Changing an antibody against a Blautia tail fiber protein domain

The surface this antibody covers is mostly loops, with a few strand residues beside them, and it mixes polar and charged side chains with exposed isoleucines. It belongs to the putative tail fiber protein gp53-like C-terminal domain-containing protein from Blautia, and the sequence here may be one domain of that protein.

Target sequence: MAIQTGRVTITPKPNEPTMKKVTFPKPFKSQPGVVMTVISSVPGTNVLGIGTSNNTKDGFEAYVTRINDTETIMVWVAIGPM

Starting antibody Fv, with heavy and light variable domains: VH: EVQLVESGGGLVQPGGSLRLSCAASGFDLDLASMHWVRQAPGKGLEWVARIAPATDSARYADSVKGRFTISADTSKNTAYLQMNSLRAEDTAVYYCSRFDLIKEQGLDVWGQGTLVTVSS VL: DIQMTQSPSSLSASVGDRVTITCRASQDIYKFLAWYQQKPGKAPKLLIYSADNLYSGVPSRFSGSRSGTDFTLTISSLQPEDFATYYCQQHRKLPWTFGQGTKVEIK

Every structure and binding effect described here is computed, and none is measured. Binder residues are marked heavy or light, and numbering runs sequentially along each chain, without an antibody numbering scheme. Each trial alters the best design so far, called the baseline, and is compared with it.

Trial 1 combines light H91D and light R92Y. Light H91 only grazes target N68 and D69, while light R92 hydrogen-bonds to target N15 and the backbones of I67 and D69. Would the pair be expected to raise or lower binding?

Result: Raise it, most likely, and both changes enter the baseline. Light Y92 keeps the backbone bond to target D69 and trades the other two for packing against I67 and N68. Light D91 makes little contact, and light L94 stops packing against target D69. An aromatic ring may suit this loop better than a flexible arginine, though the two changes are not tested separately.

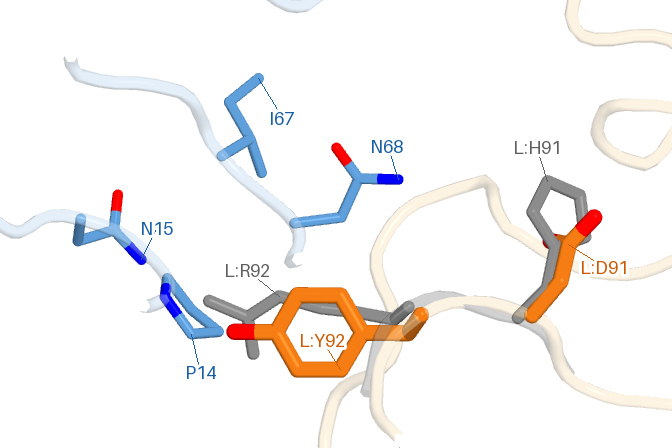
Light R92Y and H91D near target P14, N15, I67 and N68, with old side chains in gray, new ones in orange and target residues in blue. Throughout, dashed lines are the polar contacts of just the one model drawn; some don't hold up in repeat predictions, and the text doesn't count them.

Trial 2 pairs heavy T55V with heavy I102V. Heavy T55 rests against target T9 and I10 and hydrogen-bonds to T11. Heavy I102 lies against target I39 and S40, with its backbone bonded to S41. Is this variant a weaker or stronger partner?

Result: Apparently neither, by the prediction, so the baseline stands. Heavy V102 keeps the isoleucine's contacts, while heavy V55 retains only target T9. The bond to target T11 may be dispensable, although the changes could also offset each other.

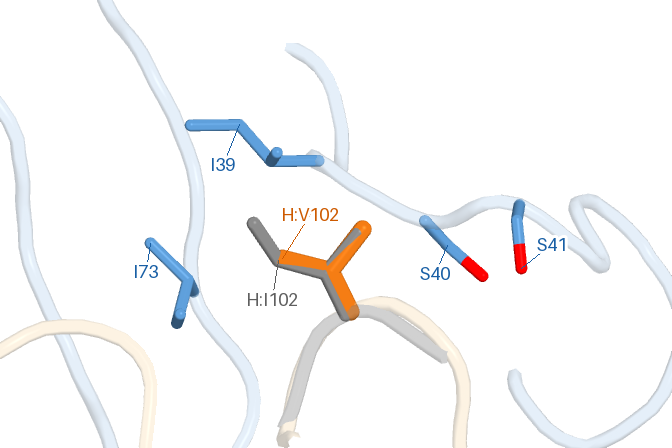
Heavy I102V beside target I39, S40, S41 and I73.

Trial 3 makes heavy I102T alone, replacing the CDR-H3 isoleucine that sits against target I39 and S40. For someone deciding whether to order it, is this variant predicted to bind better or worse than the baseline?

Result: Worse; predicted binding drops, and isoleucine stays. Heavy T102 still touches target I39 and pairs backbones with S41, but loses the S40 packing and a second bond to S41. Threonine is about the size of valine, which keeps those contacts, so its polarity is the likely problem.

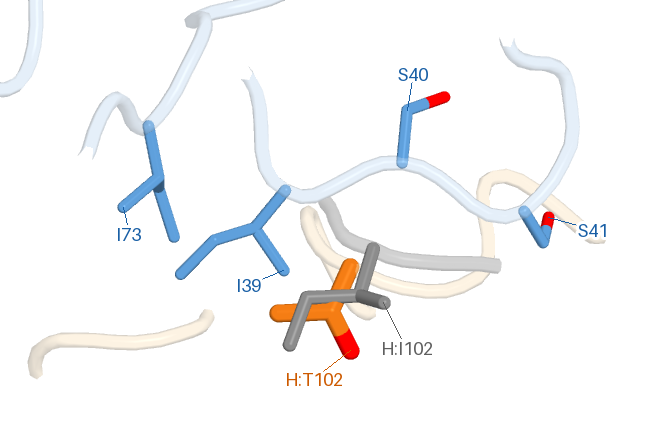
Heavy I102T beside target I39, S40, S41 and I73.

Trial 4 is heavy D30L, at a CDR-H1 aspartate that just brushes target R7 and I73. What would you expect if it were tested against the target?

Result: Expect roughly unchanged binding, and the change is not kept. Heavy L30 makes only a glancing contact with target I73, probably burying too little surface to matter.

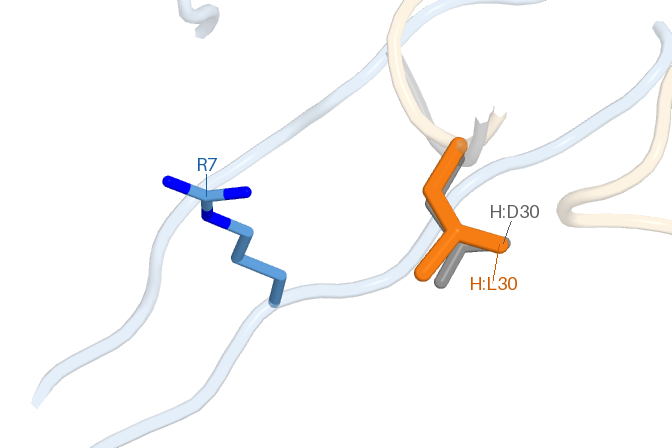
Heavy D30L near target R7.

Trial 5 introduces heavy L101D in CDR-H3, where the leucine lies across target E71 and I73. Relative to the baseline, would it be expected to raise or lower binding?

Result: Lower it, most likely, so leucine remains. Heavy D101 touches target E71 but loses I73. New contacts from heavy T55 to target E71 and from heavy E104 to target T70 do not compensate. The cost plausibly comes from giving up hydrophobic packing and placing two negative charges together.

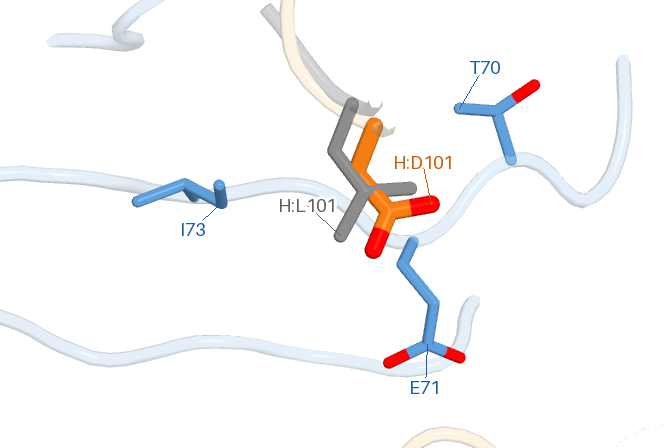
Heavy L101D with target T70, E71 and I73.

Trial 6 turns to CDR-L1 with light F32H. The phenylalanine ring nestles against target N46, I67 and N68. Is the histidine variant a weaker or stronger partner?

Result: Weaker, it appears from the modelling, and the baseline holds. Light H32 hydrogen-bonds to target N46 and still meets N68, but no longer packs against N46 or I67. The smaller, more polar ring seems to lose more in packing than the bond returns.

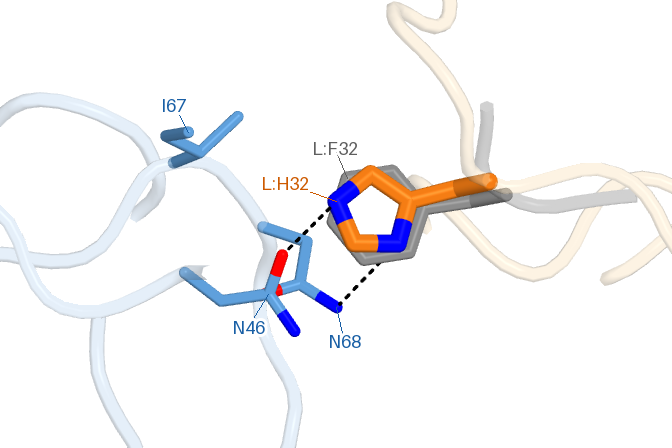
Light F32H with target N46, I67 and N68.

Trial 7 makes light K31H next door, at a lysine with no lasting contact with the target. Is this variant predicted to bind better or worse than the baseline?

Result: Better; predicted binding improves, and the change is carried forward. Light H31 forms a hydrogen bond to target N46. It probably helps because it adds a contact from an idle position while leaving light F32 in place.

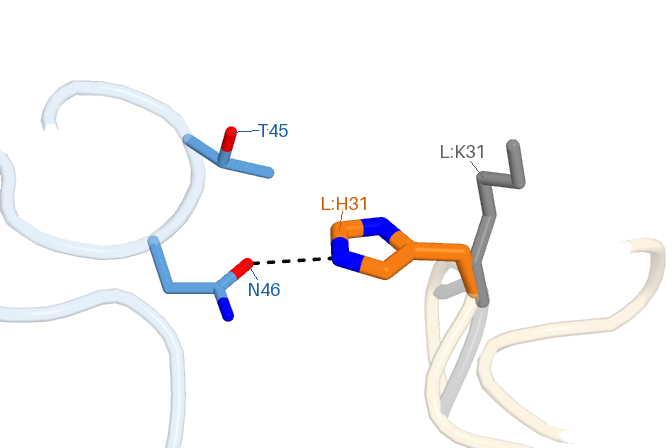
Light K31H near target T45 and N46.

Trial 8 is light F32W, enlarging the ring that contacts target N46, I67 and N68. What would you expect of it against the target?

Result: Expect much weaker binding, and the change is dropped. Light W32 touches the same three residues, so the contacts do not explain the large loss. The bulkier ring may fit the space poorly.

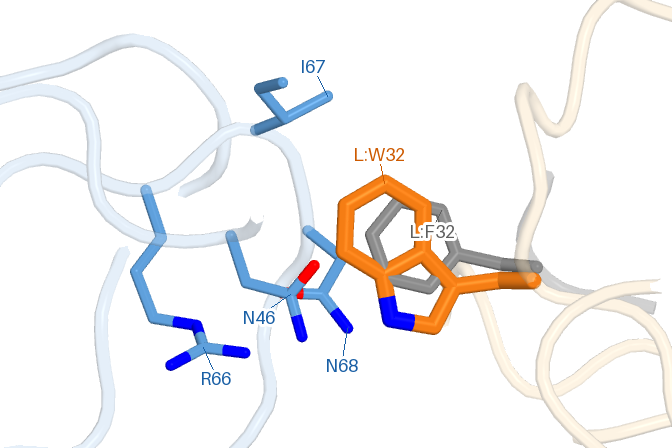
Light F32W among target N46, R66, I67 and N68.

Trial 9 makes light W96K in CDR-L3, where the tryptophan scarcely reaches target D69. Would this be expected to raise or lower binding?

Result: Raise it, most likely, and lysine joins the baseline. Light K96 forms a salt bridge with target D69. Hydrogen bonds also appear between heavy E104 and target S40, and between the light D91 backbone and target N68. The likely benefit is a complementary charge in place of a ring that offers the aspartate little.

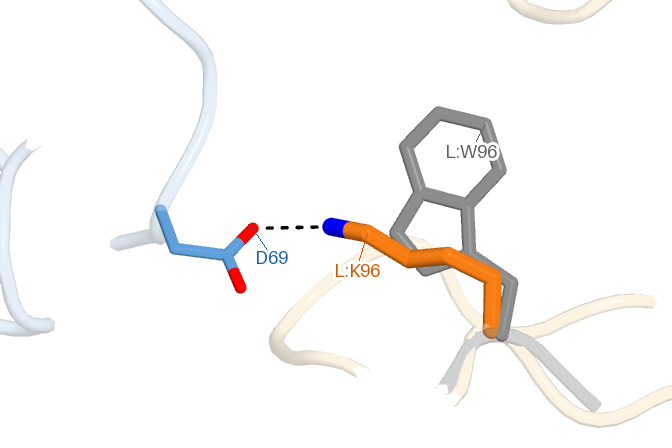
Light W96K next to target D69.

Trial 10 is light F32Y, adding a hydroxyl to the ring that lies against target N46, I67 and N68. Does that make a weaker or stronger partner?

Result: Weaker, the prediction suggests, so phenylalanine stays. Light Y32 keeps all the packing and adds a hydrogen bond to target N46, which leaves the loss unexplained by contacts. Together with histidine and tryptophan, it points to a site sensitive to both size and polarity.

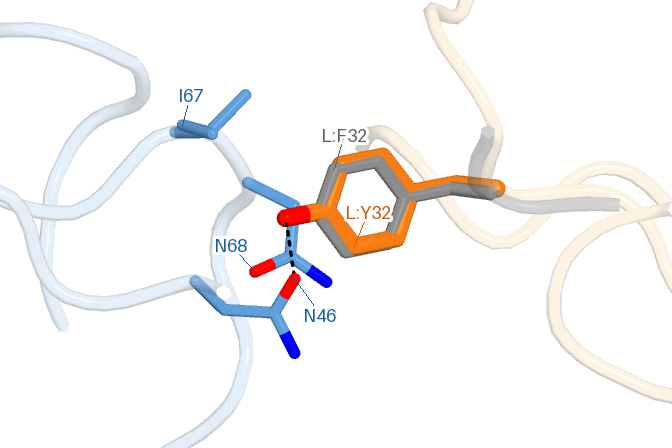
Light F32Y with target N46, I67 and N68.

Trial 11 combines light H31K and light Y92K. Light H31 hydrogen-bonds to target N46. In the current baseline, light Y92 covers target P14, I67 and N68 and bonds to N15 and the D69 backbone. Before ordering this variant, should you expect better or worse binding?

Result: Far worse; predicted binding drops sharply, and neither change is kept. Light K31 only skims target T45 and N46, light K92 retains just the packing against target N68, and light D91 loses its backbone bond to that residue. Flexible lysines seem to be poor substitutes for these rings, though the share of each is unknown.

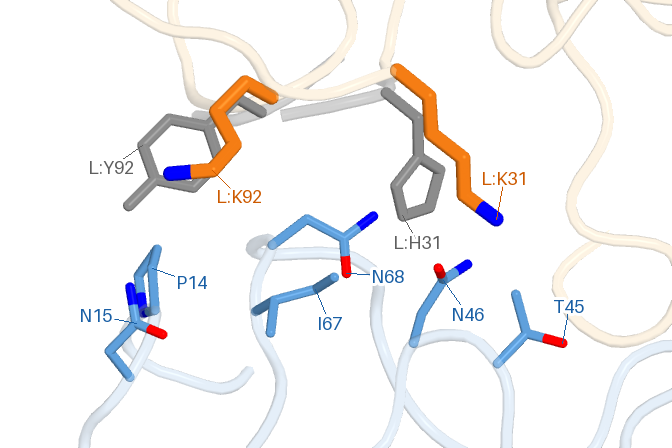
Light Y92K and H31K with target P14, N15, T45, N46, I67 and N68.

Trial 12 makes heavy T55A in CDR-H2, shortening the threonine that touches target T9 and I10 and bonds to T11. What would you expect from this change?

Result: Expect stronger binding, probably, and alanine enters the baseline. Heavy A55 touches only target T9, so no new contact accounts for the gain. A very small side chain may let the loop settle more comfortably against the strand. The larger valine shows no gain in trial 2, although a second change clouds that comparison.

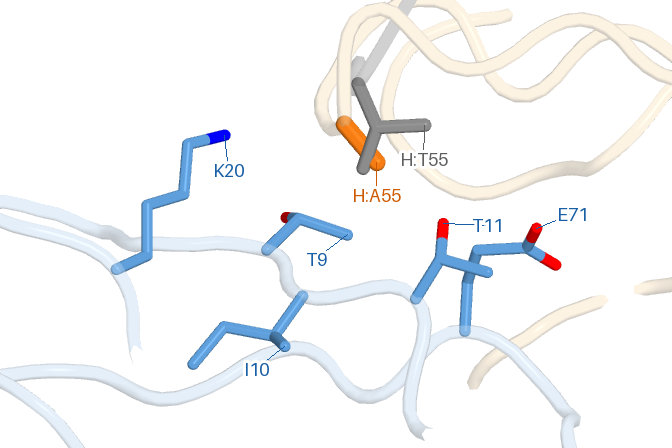
Heavy T55A near target T9, I10, T11, K20 and E71.

Trial 13 pairs heavy L31D with light L94I. Heavy L31 now sits at the fringe of target R7 and I73, and light L94 bonds through its backbone to target D69. Would the pair be expected to raise or lower binding?

Result: Raise it, most likely, and both changes are kept. Heavy D31 forms a salt bridge with target R7, while light I94 preserves the backbone bond. The heavy D30 backbone also gains a bond to target R7, and heavy R50 gains one to the backbone of target D69. The new charge pair is a plausible reason, but neither change is isolated.

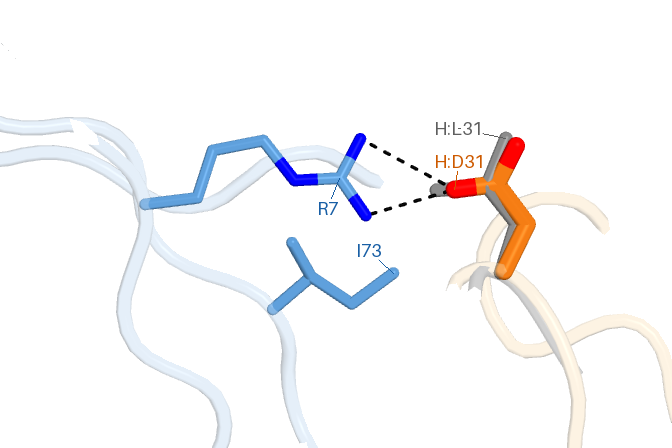
Heavy L31D beside target R7 and I73.

Trial 14 joins light F32W with light Y92F. Both old rings meet target I67 and N68. Light F32 also touches target N46, while light Y92 touches target P14 and bonds to N15 and the D69 backbone. Is this variant a weaker or stronger partner?

Result: Weaker, as computed, and the baseline is unchanged. Both new rings keep their packing partners, but light F92 lacks the hydroxyl and loses the bond to target N15. Heavy K103 also loses a backbone bond to target S41. Trial 8 makes the tryptophan a suspect, and the effect of light Y92F alone remains unknown.

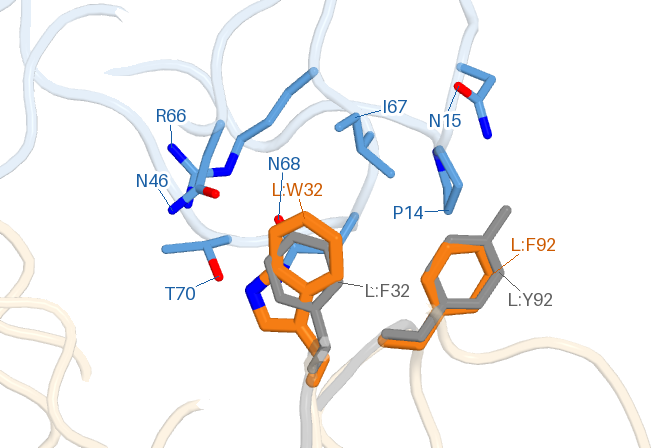
Light Y92F and F32W among target P14, N15, N46, I67 and N68.

Trial 15 makes light K93L and light K96L. Light K93 has only faint contact with target P14 and D69, whereas light K96 forms a salt bridge with target D69. Is this variant predicted to bind better or worse than the baseline?

Result: Worse; predicted binding drops, and both lysines stay. Light L93 packs against target P14, but light L96 has no stable contact, and light Y92 lets go of target P14 and N15. A close approach of like charges between light D91 and target D69 disappears too. That relief is probably outweighed by the lost salt bridge, the lost tyrosine contacts or both.

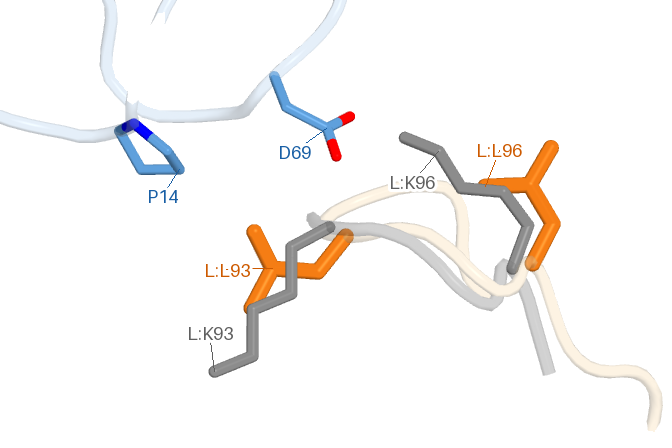
Light K93L and K96L near target P14 and D69.

The best design overall comes from trial 13. It carries heavy L31D and T55A with light K31H, H91D, R92Y, L94I and W96K. It is predicted to bind far better than the starting antibody, and its interface is modelled with confidence.

Final sequence: VH: EVQLVESGGGLVQPGGSLRLSCAASGFDLDDASMHWVRQAPGKGLEWVARIAPAADSARYADSVKGRFTISADTSKNTAYLQMNSLRAEDTAVYYCSRFDLIKEQGLDVWGQGTLVTVSS VL: DIQMTQSPSSLSASVGDRVTITCRASQDIYHFLAWYQQKPGKAPKLLIYSADNLYSGVPSRFSGSRSGTDFTLTISSLQPEDFATYYCQQDYKIPKTFGQGTKVEIK

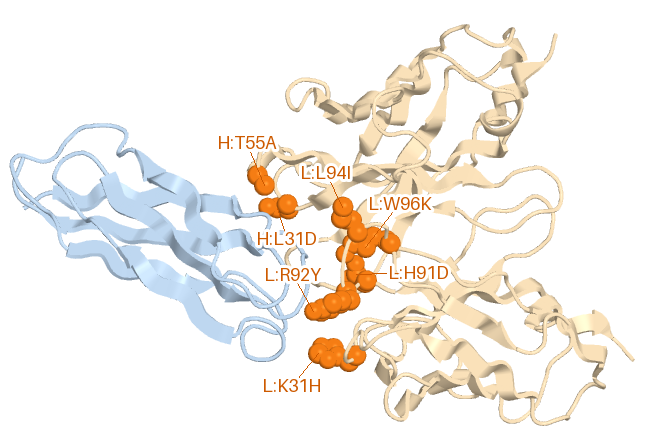
The whole final complex, with the target in pale blue, the binder in pale orange and side chains that differ from the start as orange spheres.

What does this target want from a binder? Around target N46, I67 and N68, the predictions favor particular rings: histidine at light 31 for a hydrogen bond, phenylalanine at light 32 for packing, and tyrosine at light 92 for both. They also favor complementary charges, with light K96 facing target D69, heavy R50 facing target D69 and E71, heavy D31 facing target R7, and heavy E104 facing target R66. The roles of heavy R50 and E104 rest on modelled contacts alone, and light Y92 and heavy D31 are tested only alongside other changes.

On the heavy chain, the predictions further favor hydrophobic side chains at 101 and 102, against target I73 and I39, and a small alanine at 55. They argue against aspartate at heavy 101, threonine at heavy 102, a larger or more polar ring at light 32, lysines together at light 31 and 92, and leucines together at light 93 and 96.